A nanobody against a YdhG-like domain protein

A tyrosine on a loop is the landmark of this site on the YdhG-like domain-containing protein from unclassified Candidatus Saccharibacteria. The starting nanobody surrounds it with residues from its framework and its three binding loops (CDRs). Every structure and outcome here is computed, and none has been tested experimentally.

Target: MSAIDDYFQTITPDQAAELERIRALVKAAAPDVEELIEYGIPAFKYKGKYMIGFAIYKKHISLFPSSEPIEVFEDDLTNFTVSKGTIQFSLQNKIPTSLLKKIISHRIKSIDAITKGAK

Starting nanobody: QVQLVESGGGLVQPGGSLRLSCAASRSFSSFLFMGWYRQAPGKERESVASHIFGGDTYYADSVKGRFTISRDNAKNTVYLQMNSLKPEDTAVYYCTTLDAETGERSWGQGTQVTVSS

The predicted pose of the binder on its target:
Amino acid sequence: MSAIDDYFQTITPDQAAELERIRALVKAAAPDVEELIEYGIPAFKYKGKYMIGFAIYKKHISLFPSSEPIEVFEDDLTNFTVSKGTIQFSLQNKIPTSLLKKIISHRIKSIDAITKGAK
Amino acid sequence: QVQLVESGGGLVQPGGSLRLSCAASRSFSSFLFMGWYRQAPGKERESVASHIFGGDTYYADSVKGRFTISRDNAKNTVYLQMNSLKPEDTAVYYCTTLDAETGERSWGQGTQVTVSS
């Protein structure tokens, strides 16, 4: 039982199902990610570095993939409210699976590049 | 690497107030959060309050209604206003940030808050 499992018990079943969809995509791409919660934000660390997080808020759901994927995939994000490092979405306007996979893959590659450069 | 400089700690009586400041060496623009943890002697470090860029402000249950976080973007500074202080709030308070672009975590050196009669 992870801290993210505990978080899922505090939100609605439909919200938990949506966040579980995203968690499954993260784990499929990087099976060894560390799960955590910080300041009420479920998040994943890849190779010891923050990778991506998500949280339910009063008026939206946030995905926190960092700024670079948002810049790279901006043409795919025109139906969403975005800011630096945040994509706002909802159960009524979900991020498509193919876009989620692109964002997750980009984060993995970015962290791998930083880790390789640090050697 | 972001440098974080805390200030505003001190000795205060129960029921008193303090305002902590944390100045970052650069702009907030890439941070996921900027906020506070605290650690009392012999206890684990615990979250207190944080501004979340792109989300609702976080407050631990033990400080809700007594502590307020705010920010001054021009000074790259967050503040923690601590009212109705209790002896249980005695701790070293650490400012922390997470850079959402690089994934790097930064911590200040800490500032002591002591609440005693």
């Amino acid at each position: 039982m992870s801290a993210i499992d505990d978080y899922f018990q505090t939100i609605t079943p439909d919200q938990a199902a949506e966040l579980e969809r995203i968690r499954a995509l993260v784990k499929a791409a990087a099976p060894d990610v560390e799960e955590l919660i910080e300041y009420g934000i479920p998040a994943f660390k890849y190779k010891g570095k923050y990778m991506i997080g998500f949280a339910i808020y009063k008026k939206h759901i946030s995905l926190f993939p960092s700024s670079e994927p948002i810049e790279v995939f901006e043409d795919d994000l025109t139906n969403f409210t975005v800011s630096k490092g945040t994509i706002q979405f909802s159960l009524q306007n979900k991020i498509p699976t193919s876009l989620l996979k692109k964002i997750i893959s980009h984060r993995i590659k970015s962290i791998d590049a930083i880790t390789k450069g640090a050697k | 690497q972001v440098q974080l400089v805390e200030s505003g700690g001190g000795l205060v009586q129960p029921g008193g107030s303090l305002r902590l400041s944390c100045a970052a060496s650069r702009s907030f623009s890439s941070f996921l959060f900027m906020g506070w943890y605290r650690q009392a002697p012999g206890k684990e470090r615990e979250s207190v309050a944080s501004h979340i860029f792109g989300g609702d402000t976080y407050y631990a249950d033990s400080v809700k209604g007594r502590f307020t976080i705010s920010r001054d973007n021009a000074k790259n500074t967050v503040y923690l206003q601590m009212n109705s202080l209790k002896p249980e709030d005695t701790a070293v308070y650490y400012c922390t940030t997470l850079d959402a672009e690089t994934g790097e975590r930064s911590w200040g050196q800490g500032t002591q808050v002591t609440v005693s009669s």

Numbering runs sequentially along each chain, without an antibody scheme. The landmark is target Y39, near a hydrophobic patch formed by target I41, Y50 and F64. Each round makes replacements in the binder's parent sequence, the best design so far, and is compared with it.

Round 1 combines I52Y and Y58F in CDR2 with T96D and A100Y in CDR3, for a large predicted loss. The first three positions had touched target Y39, and A100 had rested on target S66. No reliable pose emerges, so the cause cannot be located.

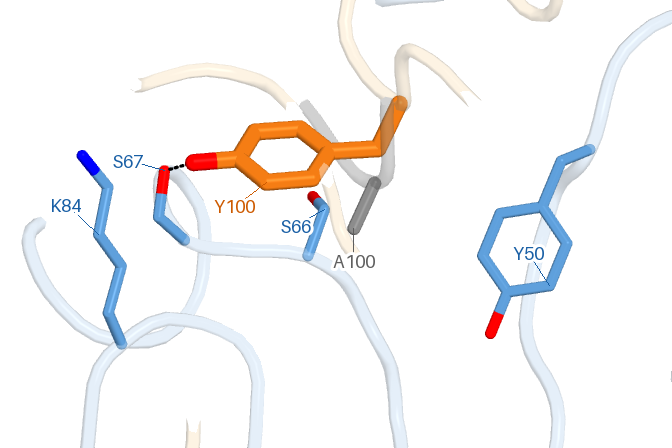
A100Y beside target Y50, S66, S67 and K84, with the old side chain gray, the new one orange and target residues blue. Each close-up shows one of several predicted models, with close polar atoms joined by dashes; some don't hold up in repeat predictions, and the text doesn't count them.

Round 2 pairs F53A in CDR2 with A100D in CDR3, and the calculation favors it. The pose shifts. Position 53 exchanges a backbone hydrogen bond to target T86 for packing on target K84. Where alanine only touched target S66, aspartate hydrogen-bonds with S66 and S67 and forms a salt bridge to K84. A carboxylate suits this polar corner, though the credit belongs to the pair. Both replacements enter the parent sequence.

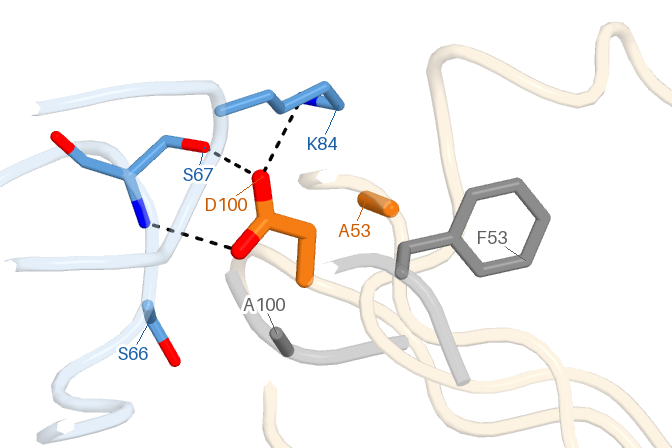
A100D and F53A with target S66, S67 and K84.

Round 3 brings S29A, F31Q and L32D in CDR1 and T57I in CDR2, and is expected to be a much weaker binder. It has no dependable pose. Binder L32 had packed against target Y50, S66 and G85, where burying a charge could be costly.

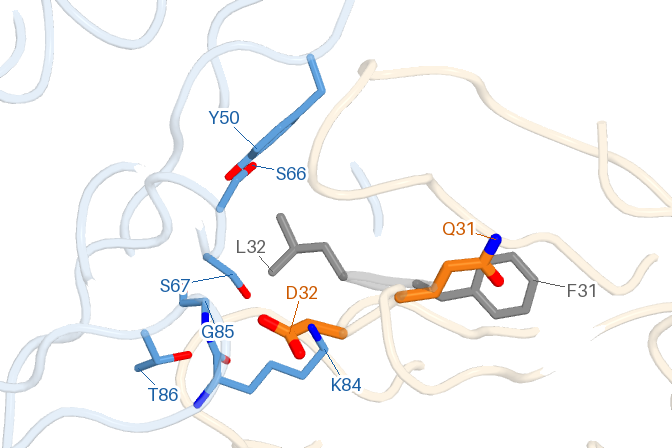
L32D and F31Q, laid onto the parent's pose, near target Y50, S66, K84 and G85.

In round 4, G35M in CDR1 and G103L in CDR3 are strongly disfavored by the calculation. Methionine gains packing on target Y39, but binder Y37 loses its hold there. Leucine leans on target K49 and lacks the glycine's backbone hydrogen bond with target Y50. The added bulk may displace established contacts.

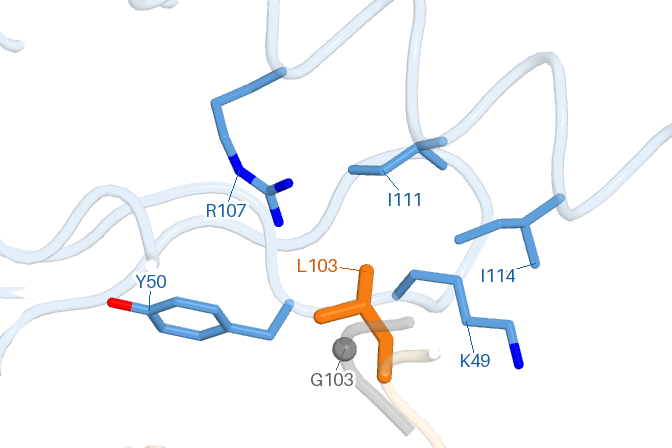
G103L with target K49, Y50, R107, I111 and I114.

Round 5 tries F33Y in CDR1, Y58F in CDR2, and T102V and E104H in CDR3. The predicted loss is large, and the complex is too uncertain to read. Binder F33 had filled the target's hydrophobic patch, where a hydroxyl may be unwelcome, and E104 had formed a salt bridge with target K49.

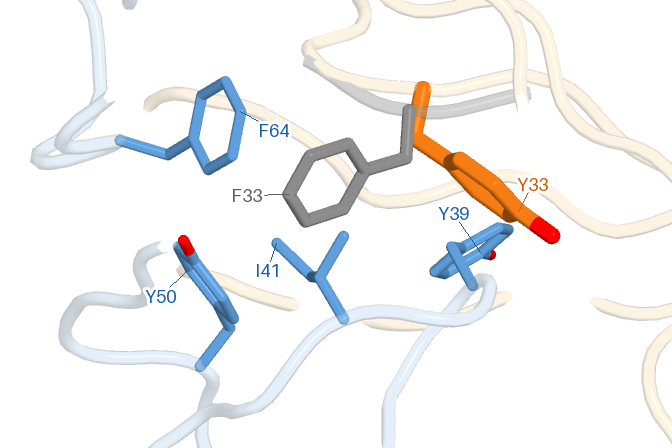
F33Y, laid onto the parent's pose, among target Y39, I41, Y50 and F64.

Round 6 makes L32V in CDR1 and L98Q in CDR3, giving a steep predicted loss. Both still touch target Y50, but the shorter valine no longer reaches target S66 or G85, and the polar glutamine leaves target Y39. The pose shifts, suggesting that one or both leucines help seat the binder.

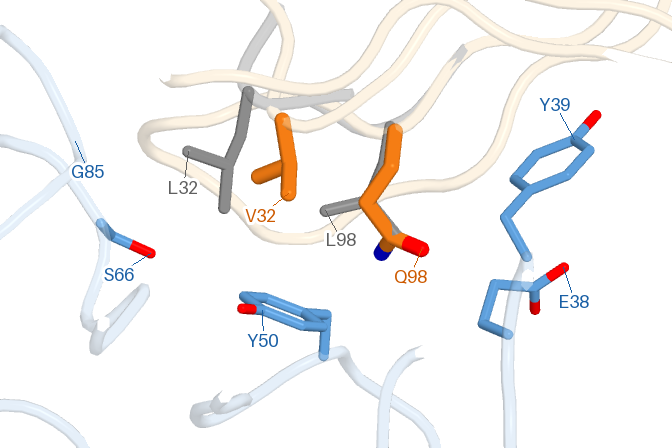
L32V and L98Q with target Y39, Y50, S66 and G85.

Round 7 introduces L98R and D100E in CDR3, and the calculation strongly disfavors them. No trustworthy pose results. Arginine puts a charge where leucine lay against target Y39 and Y50, while glutamate lengthens the side chain that linked target S67 and K84.

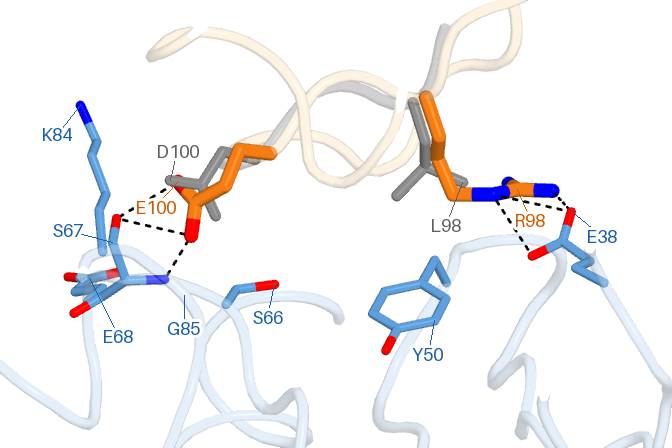
D100E and L98R near target Y50, S66, S67 and K84.

Round 8 joins Y58I in CDR2 with G103S in CDR3 for a predicted gain. Position 58 moves from target Y39 and G40 to G40 and I41, a reasonable fit for a compact hydrophobic side chain. Serine, like glycine, bonds to the backbone of target Y50, and it adds packing on K49 and Y50 and a hydrogen bond to target R107. Both replacements are carried forward.

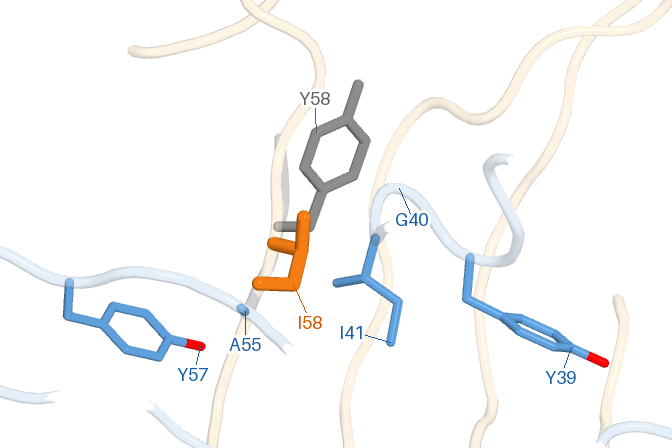
Y58I with target Y39, G40, I41 and Y57.

Round 9 tests S29N in CDR1, G54A and D56G in CDR2, and L98K in CDR3. A far weaker binder is expected, and its placement is unresolved. In the parent sequence, the backbones of S29 and G54 bond to target K84, and D56 bonds to target Y57 and S62. Glycine cannot supply those side-chain bonds, and lysine again puts charge at position 98.

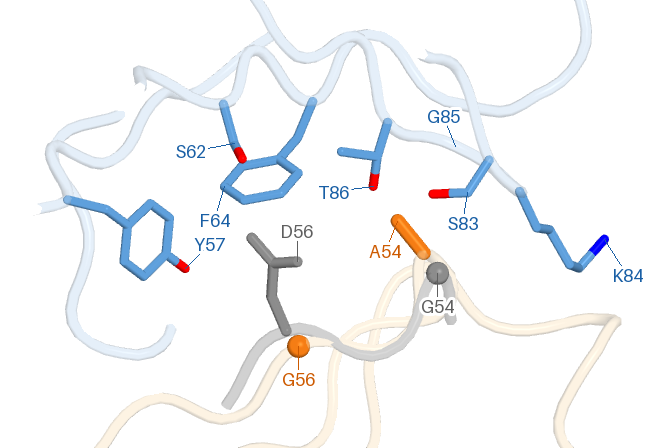
D56G and G54A, laid onto the parent's pose, near target Y57, S62, F64 and K84.

Round 10, with I58L in CDR2 and T97Y in CDR3, is disfavored by the calculation. Leucine touches target Y57 in place of G40 and I41, and binder S47 loses its hydrogen bond to G40. Position 97, which had only grazed target Y39, finds no lasting partner. Branching at position 58 may therefore matter as well as hydrophobicity.

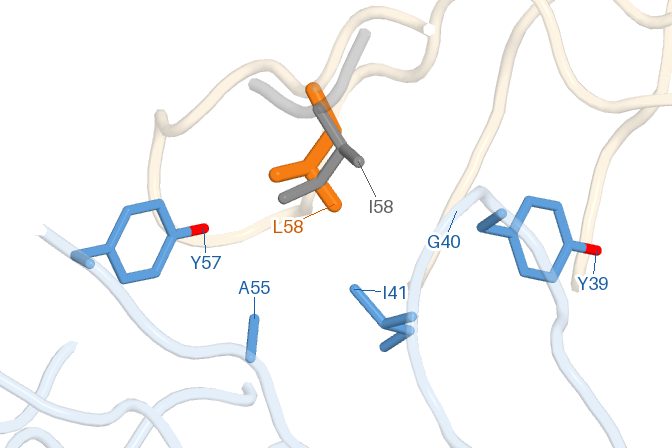
I58L with target G40, I41 and Y57.

Round 11 applies I58F in CDR2 and S103Y in CDR3, and the predicted loss is large. Phenylalanine keeps target G40 but misses I41. Tyrosine spreads onto target R107, I111 and I114 and still bonds to R107, yet gives up serine's bond to the target Y50 backbone. Covering more surface does not necessarily improve a design.

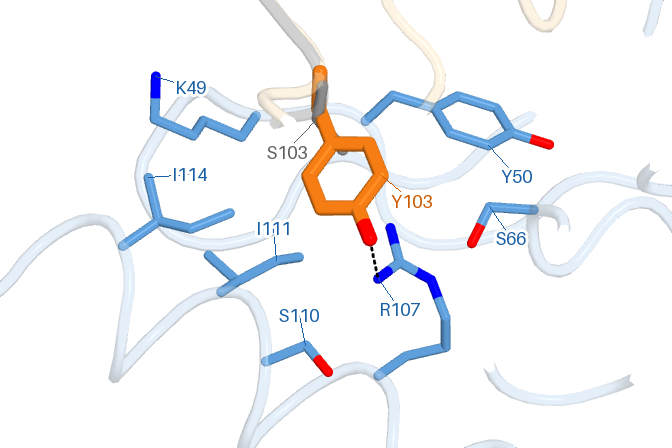
S103Y with target Y50, R107, I111 and I114.

Round 12 makes T97A and L98D in CDR3, yielding a predicted loss. Both now hydrogen-bond to target Y39, but position 98 no longer packs on target Y50. The new bonds probably fail to repay the cost of moving a carboxylate out of water.

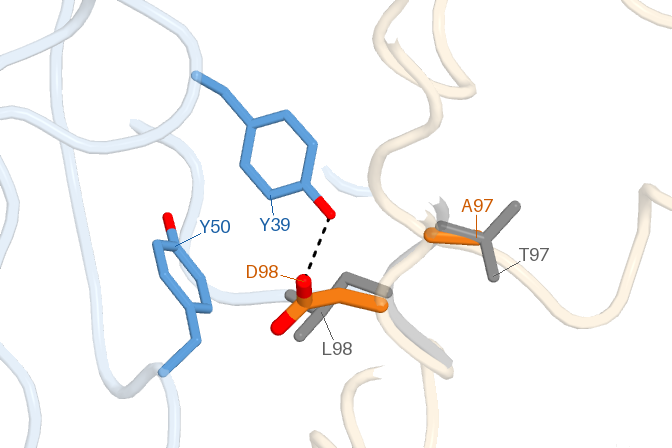
L98D and T97A with target Y39 and Y50.

Round 13 combines S29H in CDR1, I58Y in CDR2, and D100E and T102Y in CDR3. The calculation disfavors it heavily. Positions 29, 100 and 102 keep essentially their old contacts, including the salt bridge to target K84. Tyrosine at 58 misses target I41, and binder D56 loses its bond to target Y57 and its packing on F64. These changes only partly explain so large a drop.

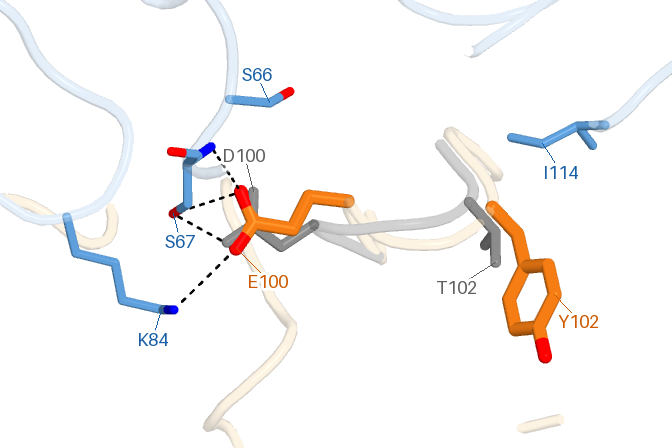
D100E and T102Y with target S66, S67, K84 and I114.

Round 14 brings L32M in CDR1 with T96S, D100R and T102S in CDR3, and is expected to bind much more weakly. Methionine trades target S66 and G85 for F64, S96 adds a bond to target Y39, and position 102 stays peripheral. Arginine abandons target S67 and sets a positive charge beside target K84, which also loses its contacts with binder S29, A53 and G54. Repulsion is a plausible contributor.

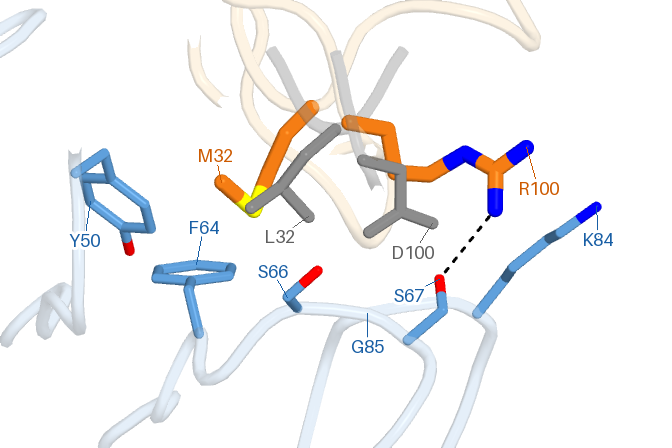
D100R and L32M with target F64, S66, S67 and K84.

Round 15 introduces S30D and F33M in CDR1, I52F in CDR2 and R105T in CDR3, and is expected to be a stronger binder. Methionine keeps target Y39 but withdraws from the hydrophobic patch, while F52 extends the isoleucine's contact with target F64 to I41, perhaps taking over the old ring's role. Threonine bonds to Y39, giving up arginine's salt bridge with target E38 but also its unfavorable closeness to target K45. Position 30 makes no lasting contact before or after. All four join the parent sequence.

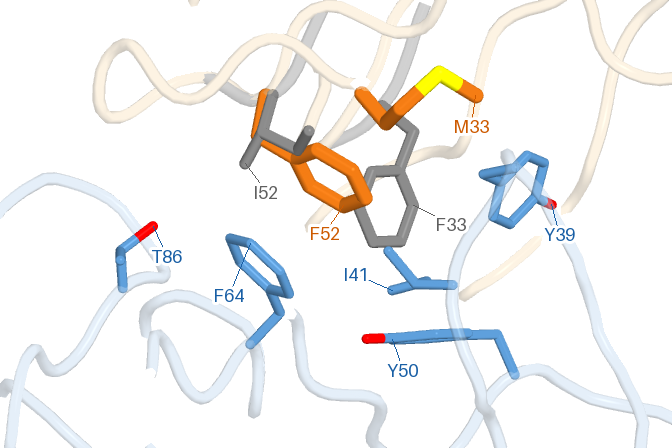
F33M and I52F with target Y39, I41, Y50 and F64.

Round 16 pairs F31L in CDR1 with F52P in CDR2, for a predicted loss. Position 31 still only brushes target K84. Proline retains target F64 but loses I41, and binder D56 loses its hold on target S62 and F64. Proline's constrained backbone may reshape the loop.

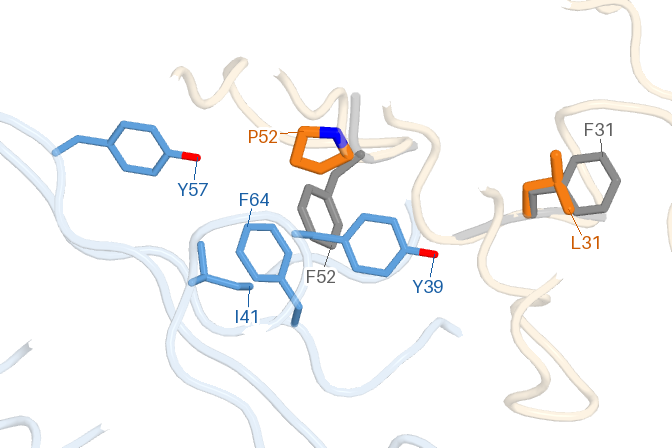
F52P and F31L with target Y39, I41, Y57 and F64.

The best design comes from round 15 and carries S30D, F33M, I52F, F53A, Y58I, A100D, G103S and R105T. Its modelled interface is confident, and the calculation strongly favors it over the start.

Final nanobody: QVQLVESGGGLVQPGGSLRLSCAASRSFSDFLMMGWYRQAPGKERESVASHFAGGDTIYADSVKGRFTISRDNAKNTVYLQMNSLKPEDTAVYYCTTLDDETSETSWGQGTQVTVSS

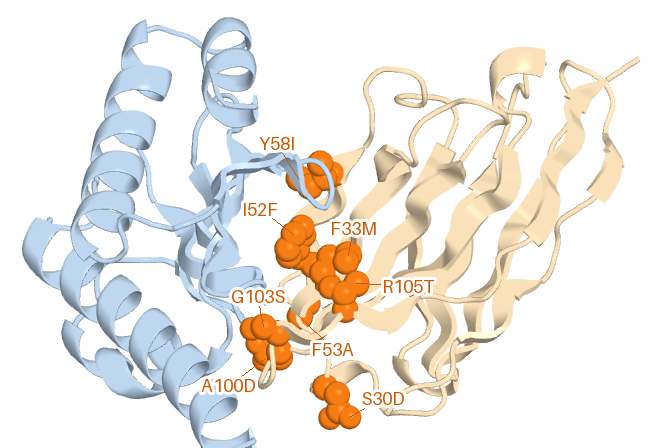
The whole final complex, with the target pale blue, the binder pale orange and side chains that differ from the start as orange spheres.

Because replacements came in groups, preferences at single positions are inferences. The predictions favor enclosing target Y39 with binder M33, Y37, S47, S50 and T105, combining packing with hydrogen bonds. They favor hydrophobic cover nearby: leucines at binder 32 and 98 against target Y50, phenylalanine at 52 against target I41 and F64, and isoleucine at 58 against target G40 and I41.

Around this core, they favor short polar partners: binder D100 for target S67 and K84, D56 for target Y57 and S62, and S103 for target R107 and the Y50 backbone. Binder E104 pairs with target K49, while S29, A53 and G54 lie close against target K84. The predictions argue against polar or charged side chains at 32 and 98, positive charge at 100, bulk at 103, and a ring in place of isoleucine at 58.